Engineer: The target is a putative plasmid stabilization protein from Nostocales: MWKVEYTKKFLKELADLPQDVQARIEPIVFQELESENPFDLGYLQKMKGYDDKYKIRVGDYRIGISIDKETQTLICQRVAHRKDIYRTFP

The starting nanobody, numbered sequentially along its chain, is: QLQLVESGGGLVQAGGSMRLSCAASGTEPIVVAGWHRQAPGKQRELVAKIFIYGTNYDDSVKGRFTISRDNTKNTVYLQMNSLKVEDTAVYYCAAVFLSEYARAYWGQGTQVTVSS

Structure prediction before any mutation:
């Protein structure tokens, strides 16, 4: 079972998103990612050049995720519009 | 130390109703919360989850169970109606708080027993 953790930065960024975008993201990060193998869900896209960085696309928004394979933990690091996210993530 | 304390469980006849409560000990706001249950010999399963802008329910409880929250009391509720014997389980509350330690915290559980 993979664990999911959230940075305070991620939670604050999520709270600042448009309400309809929050409603689409919340089930993914607070429910669906808590699975036996979240990589089978089809949401996680590995970032080129990194073994431990992934993104999830939700419309025009991106969720930046890092993983810790030793603890089987997904860490939701950042969320922002696609034009903004890559200035701070990875 | 953040703690979640479940209450309201017990024995109820099939067809009856029961309300579970989950109170958080700290002042940090709940971001998301949920109820899970574990019947004897089974894995823990999600029952209901409440987000900032929505809810989600397991198919087996839709229309019978309602999750809600009172942010002024930092408390989450599960109203269970039309209870069935198969709803018998230990019910656990879980929540993520707006804090530096943003991960799920779990309560100790409360027993719900539905008799025929």
């Amino acid at each position: 079972m993979w664990k999911v953790e959230y940075t305070k930065k991620f939670l604050k960024e999520l709270a600042d998103l448009p309400q309809d975008v929050q409603a689409r993201i919340e089930p993914i990060v607070f429910q669906e990612l808590e699975s036996e193998n979240p990589f089978d869900l089809g949401y996680l896209q590995k970032m080129k050049g990194y073994d431990d960085k992934y993104k999830i696309r939700v419309g025009d928004y991106r969720i930046g995720i890092s993983i810790d394979k030793e603890t089987q933990t997904l860490i939701c690091q950042r969320v922002a519009h696609r034009k903004d996210i890559y200035r701070t993530f990875p | 130390q953040l703690q979640l304390v479940e209450s309201g469980g017990g024995l109820v006849q099939a067809g009856g109703s029961m309300r579970l409560s989950c109170a958080a000990s700290g002042t940090e706001p709940i971001v998301v919360a949920g109820w899970h249950r574990q019947a004897p010999g089974k894995q823990r399963e999600l029952v209901a989850k409440i987000f900032i802008y929505g809810t989600n329910y397991d198919d087996s409880v839709k229309g019978r169970f309602t999750i809600s929250r009172d942010n002024t009391k930092n408390t989450v509720y599960l109203q269970m109606n039309s209870l069935k014997v198969e709803d018998t389980a230990v019910y656990y509350c879980a929540a993520v708080f707006l804090s530096e330690y943003a991960r799920a915290y779990w309560g100790q559980g409360t027993q719900v027993t539905v008799s025929s």

All structures here, and all verdicts on whether binding rises, falls or holds, are computed rather than measured.

How does F51W/F97P fare?

Analyst: It ranks far lower than the start. In CDR2, Phe51 rests against the target's helix at Glu26, Pro27 and Phe30, while Phe97 in CDR3 only grazes target Leu11. The variant has no reliable pose. Tryptophan may crowd the helix, or proline may distort CDR3, but their effects cannot be separated.

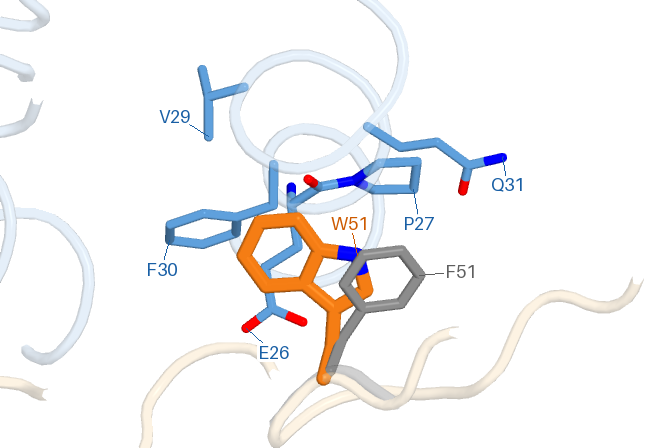
F51W is laid onto the earlier pose near target Glu26, Pro27 and Phe30, with the old side chain gray, the new one orange and target residues blue. Here and below, any dashes link polar atoms that lie close in one sampled model; the discussion ignores those that don't recur across predictions.

Engineer: What about V31I in CDR1?

Analyst: The ranking is about level, so the start remains the incumbent. Either side chain meets target Leu11, suggesting room for an extra carbon but little reward. Elsewhere, binder Ile52 stops packing against target Glu26.

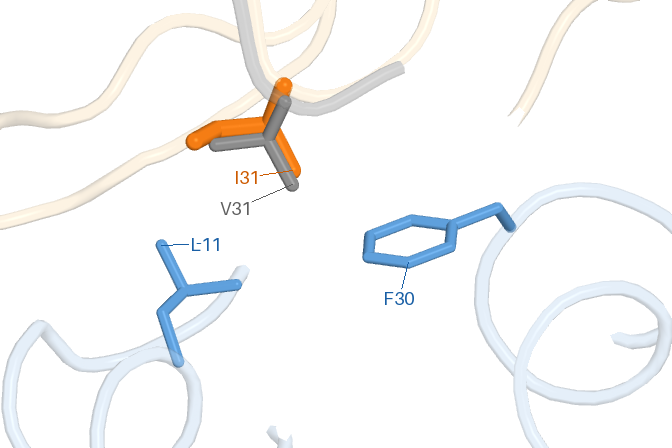
V31I is shown beside target Leu11 and Phe30.

Engineer: And V32P/S99I?

Analyst: That variant is predicted to bind more weakly. Val32 in CDR1 sits against target Phe30, and Ser99 in CDR3 brushes target Lys8. The new pose is uncertain. Proline could bend CDR1 away from the aromatic ring, though neither change can be blamed alone.

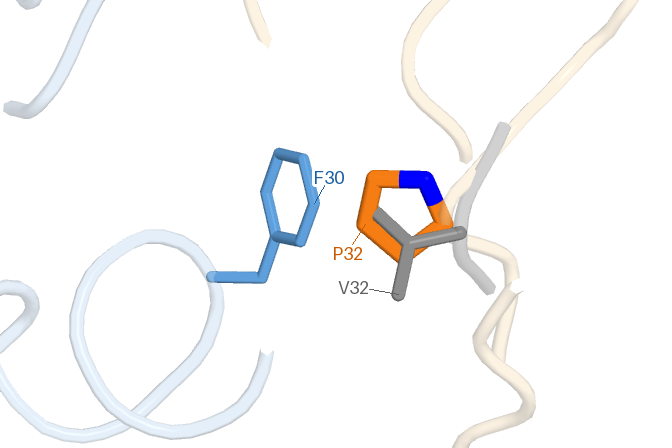
V32P appears with target Phe30.

Engineer: What does N56D/R103F do?

Analyst: It ranks lower. Asn56 in CDR2 hydrogen-bonds to target Gln31, while Arg103 in CDR3 just reaches target Glu5. Losing the amide's hydrogen-bond donor could matter, as could losing a positive charge near glutamate. Without a dependable structure, both remain guesses.

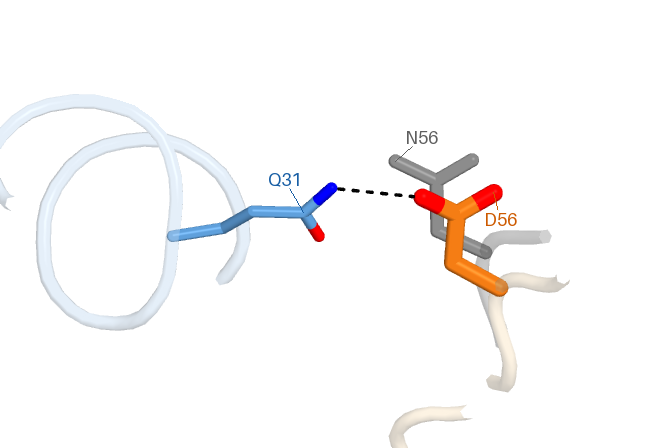
N56D is drawn next to target Gln31.

Engineer: How about V32M?

Analyst: By the model, it is far less likely to bind, and no convincing pose emerges. The compact valine against target Phe30 becomes a longer, flexible side chain. Both are hydrophobic, so shape probably matters here.

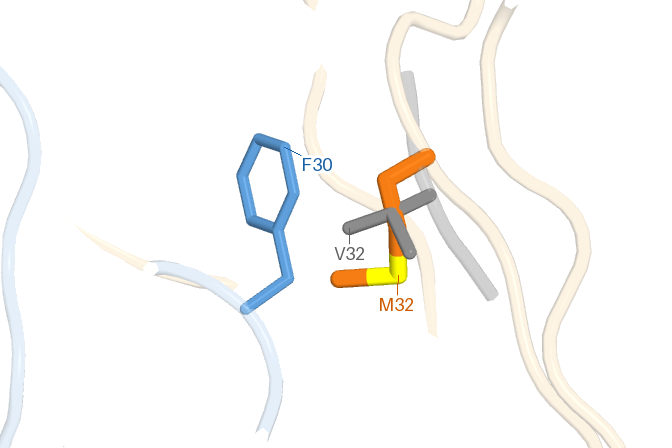
This view shows V32M and target Phe30.

Engineer: What happens with F51R?

Analyst: Predicted binding is much weaker. Arginine might seem suited to target Glu26, but it removes the ring that also covers target Pro27 and Phe30. The variant cannot be placed with confidence. I infer that a charge is a poor substitute for that nonpolar surface.

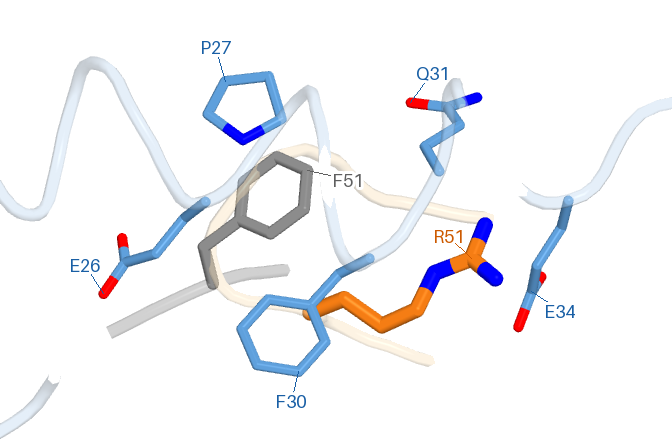
F51R is shown among target Glu26, Pro27, Phe30 and Glu34.

Engineer: And K49T/F51M, both in CDR2?

Analyst: The pair ranks far lower. Binder Lys49 forms a salt bridge with target Glu34 and a hydrogen bond to the backbone of target Phe30. Threonine is neutral and probably too short for that bond, while methionine lacks the flat face of binder Phe51. The pose is unresolved, and either loss could be responsible.

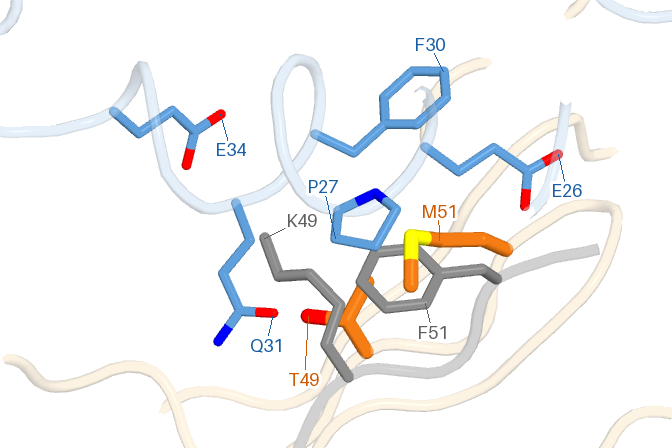
K49T/F51M appears with target Glu26, Pro27, Phe30 and Glu34.

Engineer: What about L98F in CDR3?

Analyst: It is predicted to bind much more tightly and becomes the incumbent. Leucine packs against target Leu11 alone, whereas phenylalanine spans target Lys8, Leu11 and Lys12. Lysines have long hydrocarbon stems, so this stretch of helix plausibly suits a broad ring. Binder Lys49 also gains packing with target Gln31, and binder Tyr53 with target Ala23.

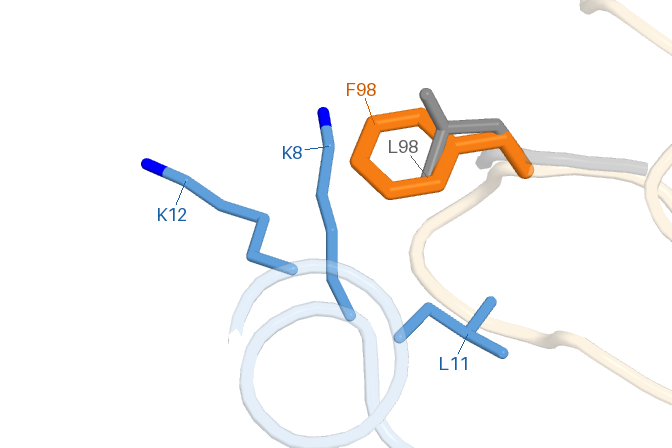
L98F is drawn with target Lys8, Leu11 and Lys12.

Engineer: How does A102W do on that background?

Analyst: It ranks far below the incumbent. Ala102 in CDR3 nestles against Tyr6 on a target strand, and their backbones share a hydrogen bond. The variant has no trustworthy pose, but tryptophan is probably too bulky for so close an approach.

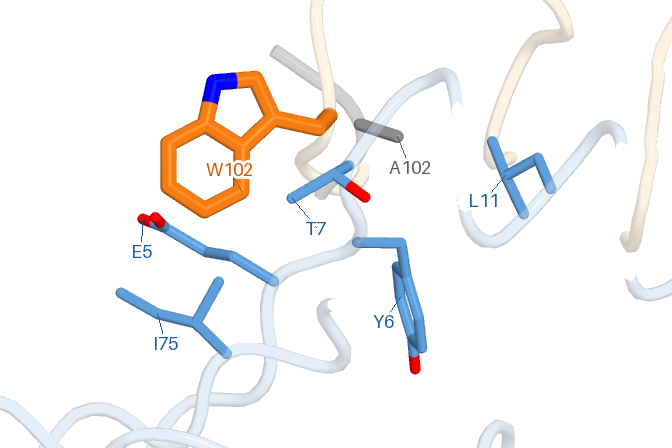
A102W is shown near target Glu5, Tyr6, Thr7 and Leu11.

Engineer: What comes of V32I?

Analyst: Much weaker binding is predicted. Isoleucine still meets target Phe30, but neighbouring binder Val31 loses the contact it has with that ring in the incumbent. Binder Ile52 regains packing with target Glu26. Alongside the methionine result, this suggests a space that fits valine closely.

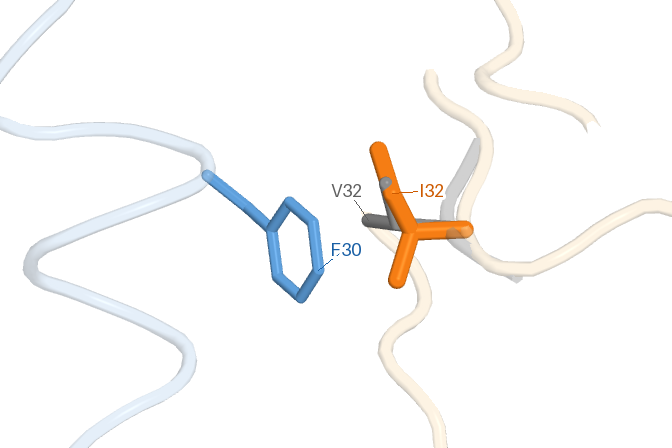
V32I appears beside target Phe30.

Engineer: And V96A in CDR3?

Analyst: The model finds it far less likely to bind and cannot settle on a pose. Binder Val96 leans on target Tyr6, so trimming it to a methyl group probably leaves a gap beside the ring.

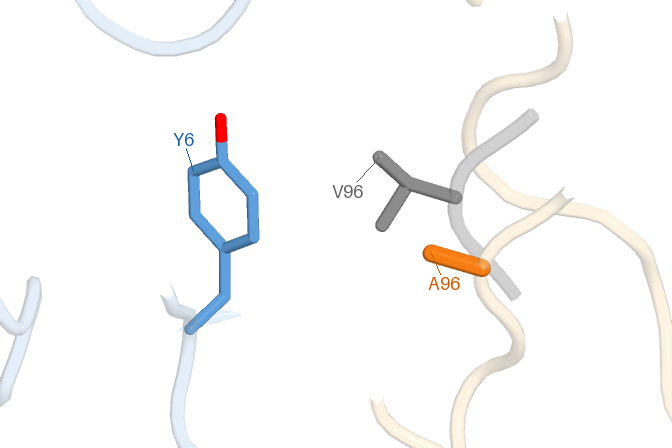
This view shows V96A with target Tyr6.

Engineer: Where does A102I land?

Analyst: Far lower in the ranking. The backbone hydrogen bond and packing with target Tyr6 disappear, leaving only glancing contact with target Glu5 and Tyr6. Binder Lys49 also loses its packing with target Gln31, although binder Ile52 picks some up with target Glu26. The branched side chain seems to hold the backbones apart.

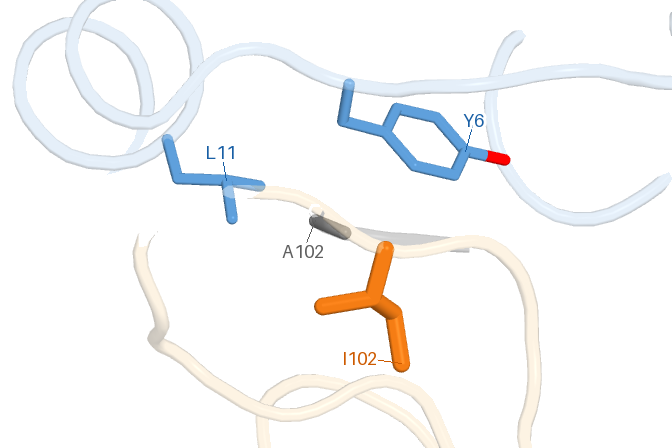
A102I is drawn near target Tyr6 and Leu11.

Engineer: What does Y101N in CDR3 do?

Analyst: It ranks higher and joins L98F in the incumbent. Binder Tyr101 has no consistent contact with the target, and asparagine only skims target Tyr6, so the contacts do not explain the gain. An effect on loop shape is possible.

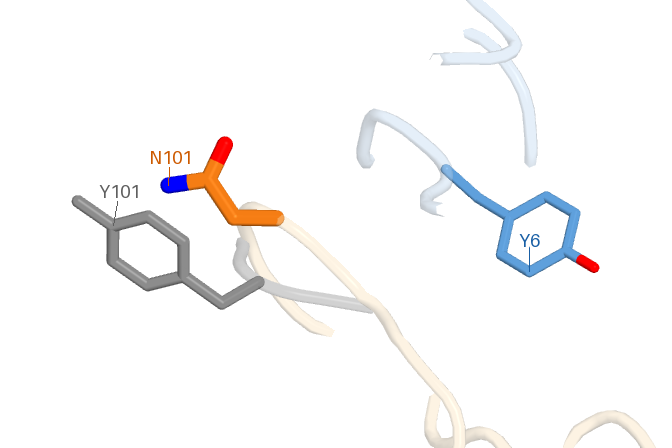
Y101N is shown alongside target Tyr6.

Engineer: How about S99T/E100D in the same loop?

Analyst: Predicted binding is essentially unchanged, and the incumbent stays. Threonine, like serine, lightly brushes target Tyr6, Lys8 and Leu11. Aspartate keeps glutamate's charge and its contact with target Lys8, which may be why the pair is tolerated. Binder Ile52 again adds packing with target Glu26.

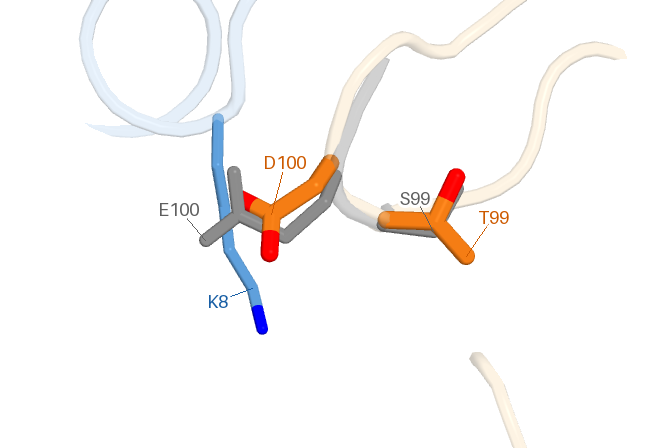
S99T/E100D appears with target Lys8.

Engineer: And I52D/S99I?

Analyst: This variant is predicted to bind more tightly, and both changes are carried forward. In CDR2, Asp52 keeps the backbone hydrogen bond to target Glu26 but brings a like charge close, which is normally unfavorable. Binder Ile99 makes the same faint contacts as serine, and binder Asn56 gains packing with target Gln31. These contacts offer no clear explanation, and neither change can take the credit alone.

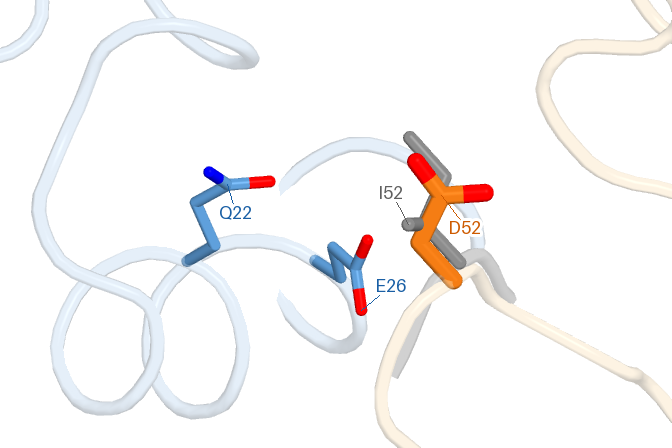
I52D is drawn beside target Gln22 and Glu26.

Engineer: What happens with E100W?

Analyst: It ranks much lower. Tryptophan lies against target Lys8 as glutamate does, so contact alone does not account for the drop. Since the variant with aspartate here holds level, a negative charge near the lysine, or simply less bulk, may be preferred.

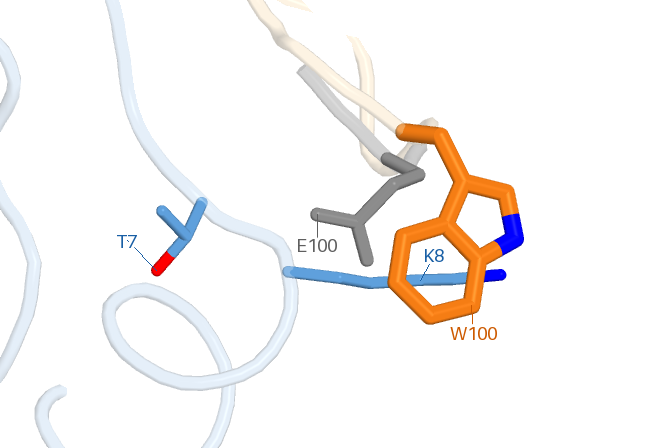
E100W is shown with target Thr7 and Lys8.

Engineer: How does A102Y fare?

Analyst: Binding is far less likely, by the model, and the pose is unreliable. Like tryptophan and isoleucine, tyrosine probably cannot fit where alanine allows a backbone hydrogen bond with target Tyr6.

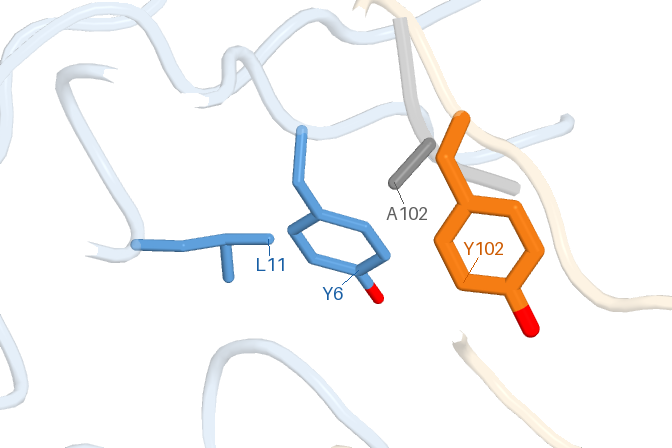
A102Y appears near target Tyr6 and Leu11.

Engineer: What about V96I?

Analyst: It ranks about the same, so the incumbent keeps valine. Isoleucine preserves the packing against target Tyr6. Given the alanine result, this position seems to need hydrophobic bulk and to tolerate a little extra.

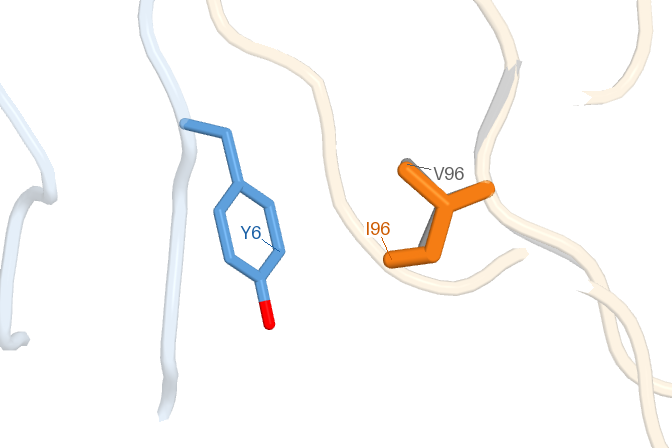
V96I is drawn next to target Tyr6.

Engineer: Which design is best overall?

Analyst: The one carrying I52D/L98F/S99I/Y101N, which ranks far higher than the start and has a confidently predicted interface. Its sequence is: QLQLVESGGGLVQAGGSMRLSCAASGTEPIVVAGWHRQAPGKQRELVAKIFDYGTNYDDSVKGRFTISRDNTKNTVYLQMNSLKVEDTAVYYCAAVFFIENARAYWGQGTQVTVSS

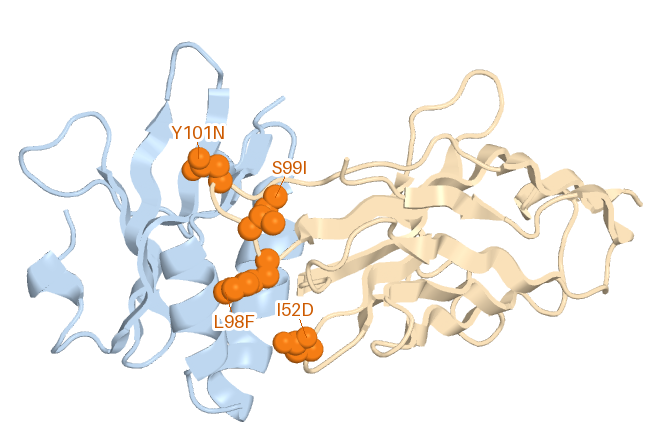
The whole final complex shows the target in pale blue, the binder in pale orange and the side chains that differ from the start as orange spheres.

Engineer: What does this target want from a binder?

Analyst: The predictions favor well-fitted hydrophobic side chains along its helices. Binder Phe98 spans target Lys8, Leu11 and Lys12, and gives the clearest single gain. Binder Phe51 covers target Glu26, Pro27 and Phe30. In CDR1, Val32 meets target Phe30, while position 31 accepts valine or isoleucine against target Leu11. At the strand, target Tyr6 is best served by valine or isoleucine at binder position 96 and a small alanine at 102.

Polar contacts surround this packing. Binder Lys49 pairs with target Glu34, binder Asn56 hydrogen-bonds to target Gln31, and the backbones of binder Asp52 and Tyr53 engage target Glu26. An acidic residue at binder position 100 appears to suit target Lys8. Y101N and the I52D/S99I pair are also favored, for unclear reasons.

In the binder, the predictions argue against enlarging Val32 or Ala102, shrinking Val96, replacing Phe51, or putting tryptophan at 100. Loop prolines and the loss of Lys49 or Asn56 also look risky, though those appear only alongside other changes.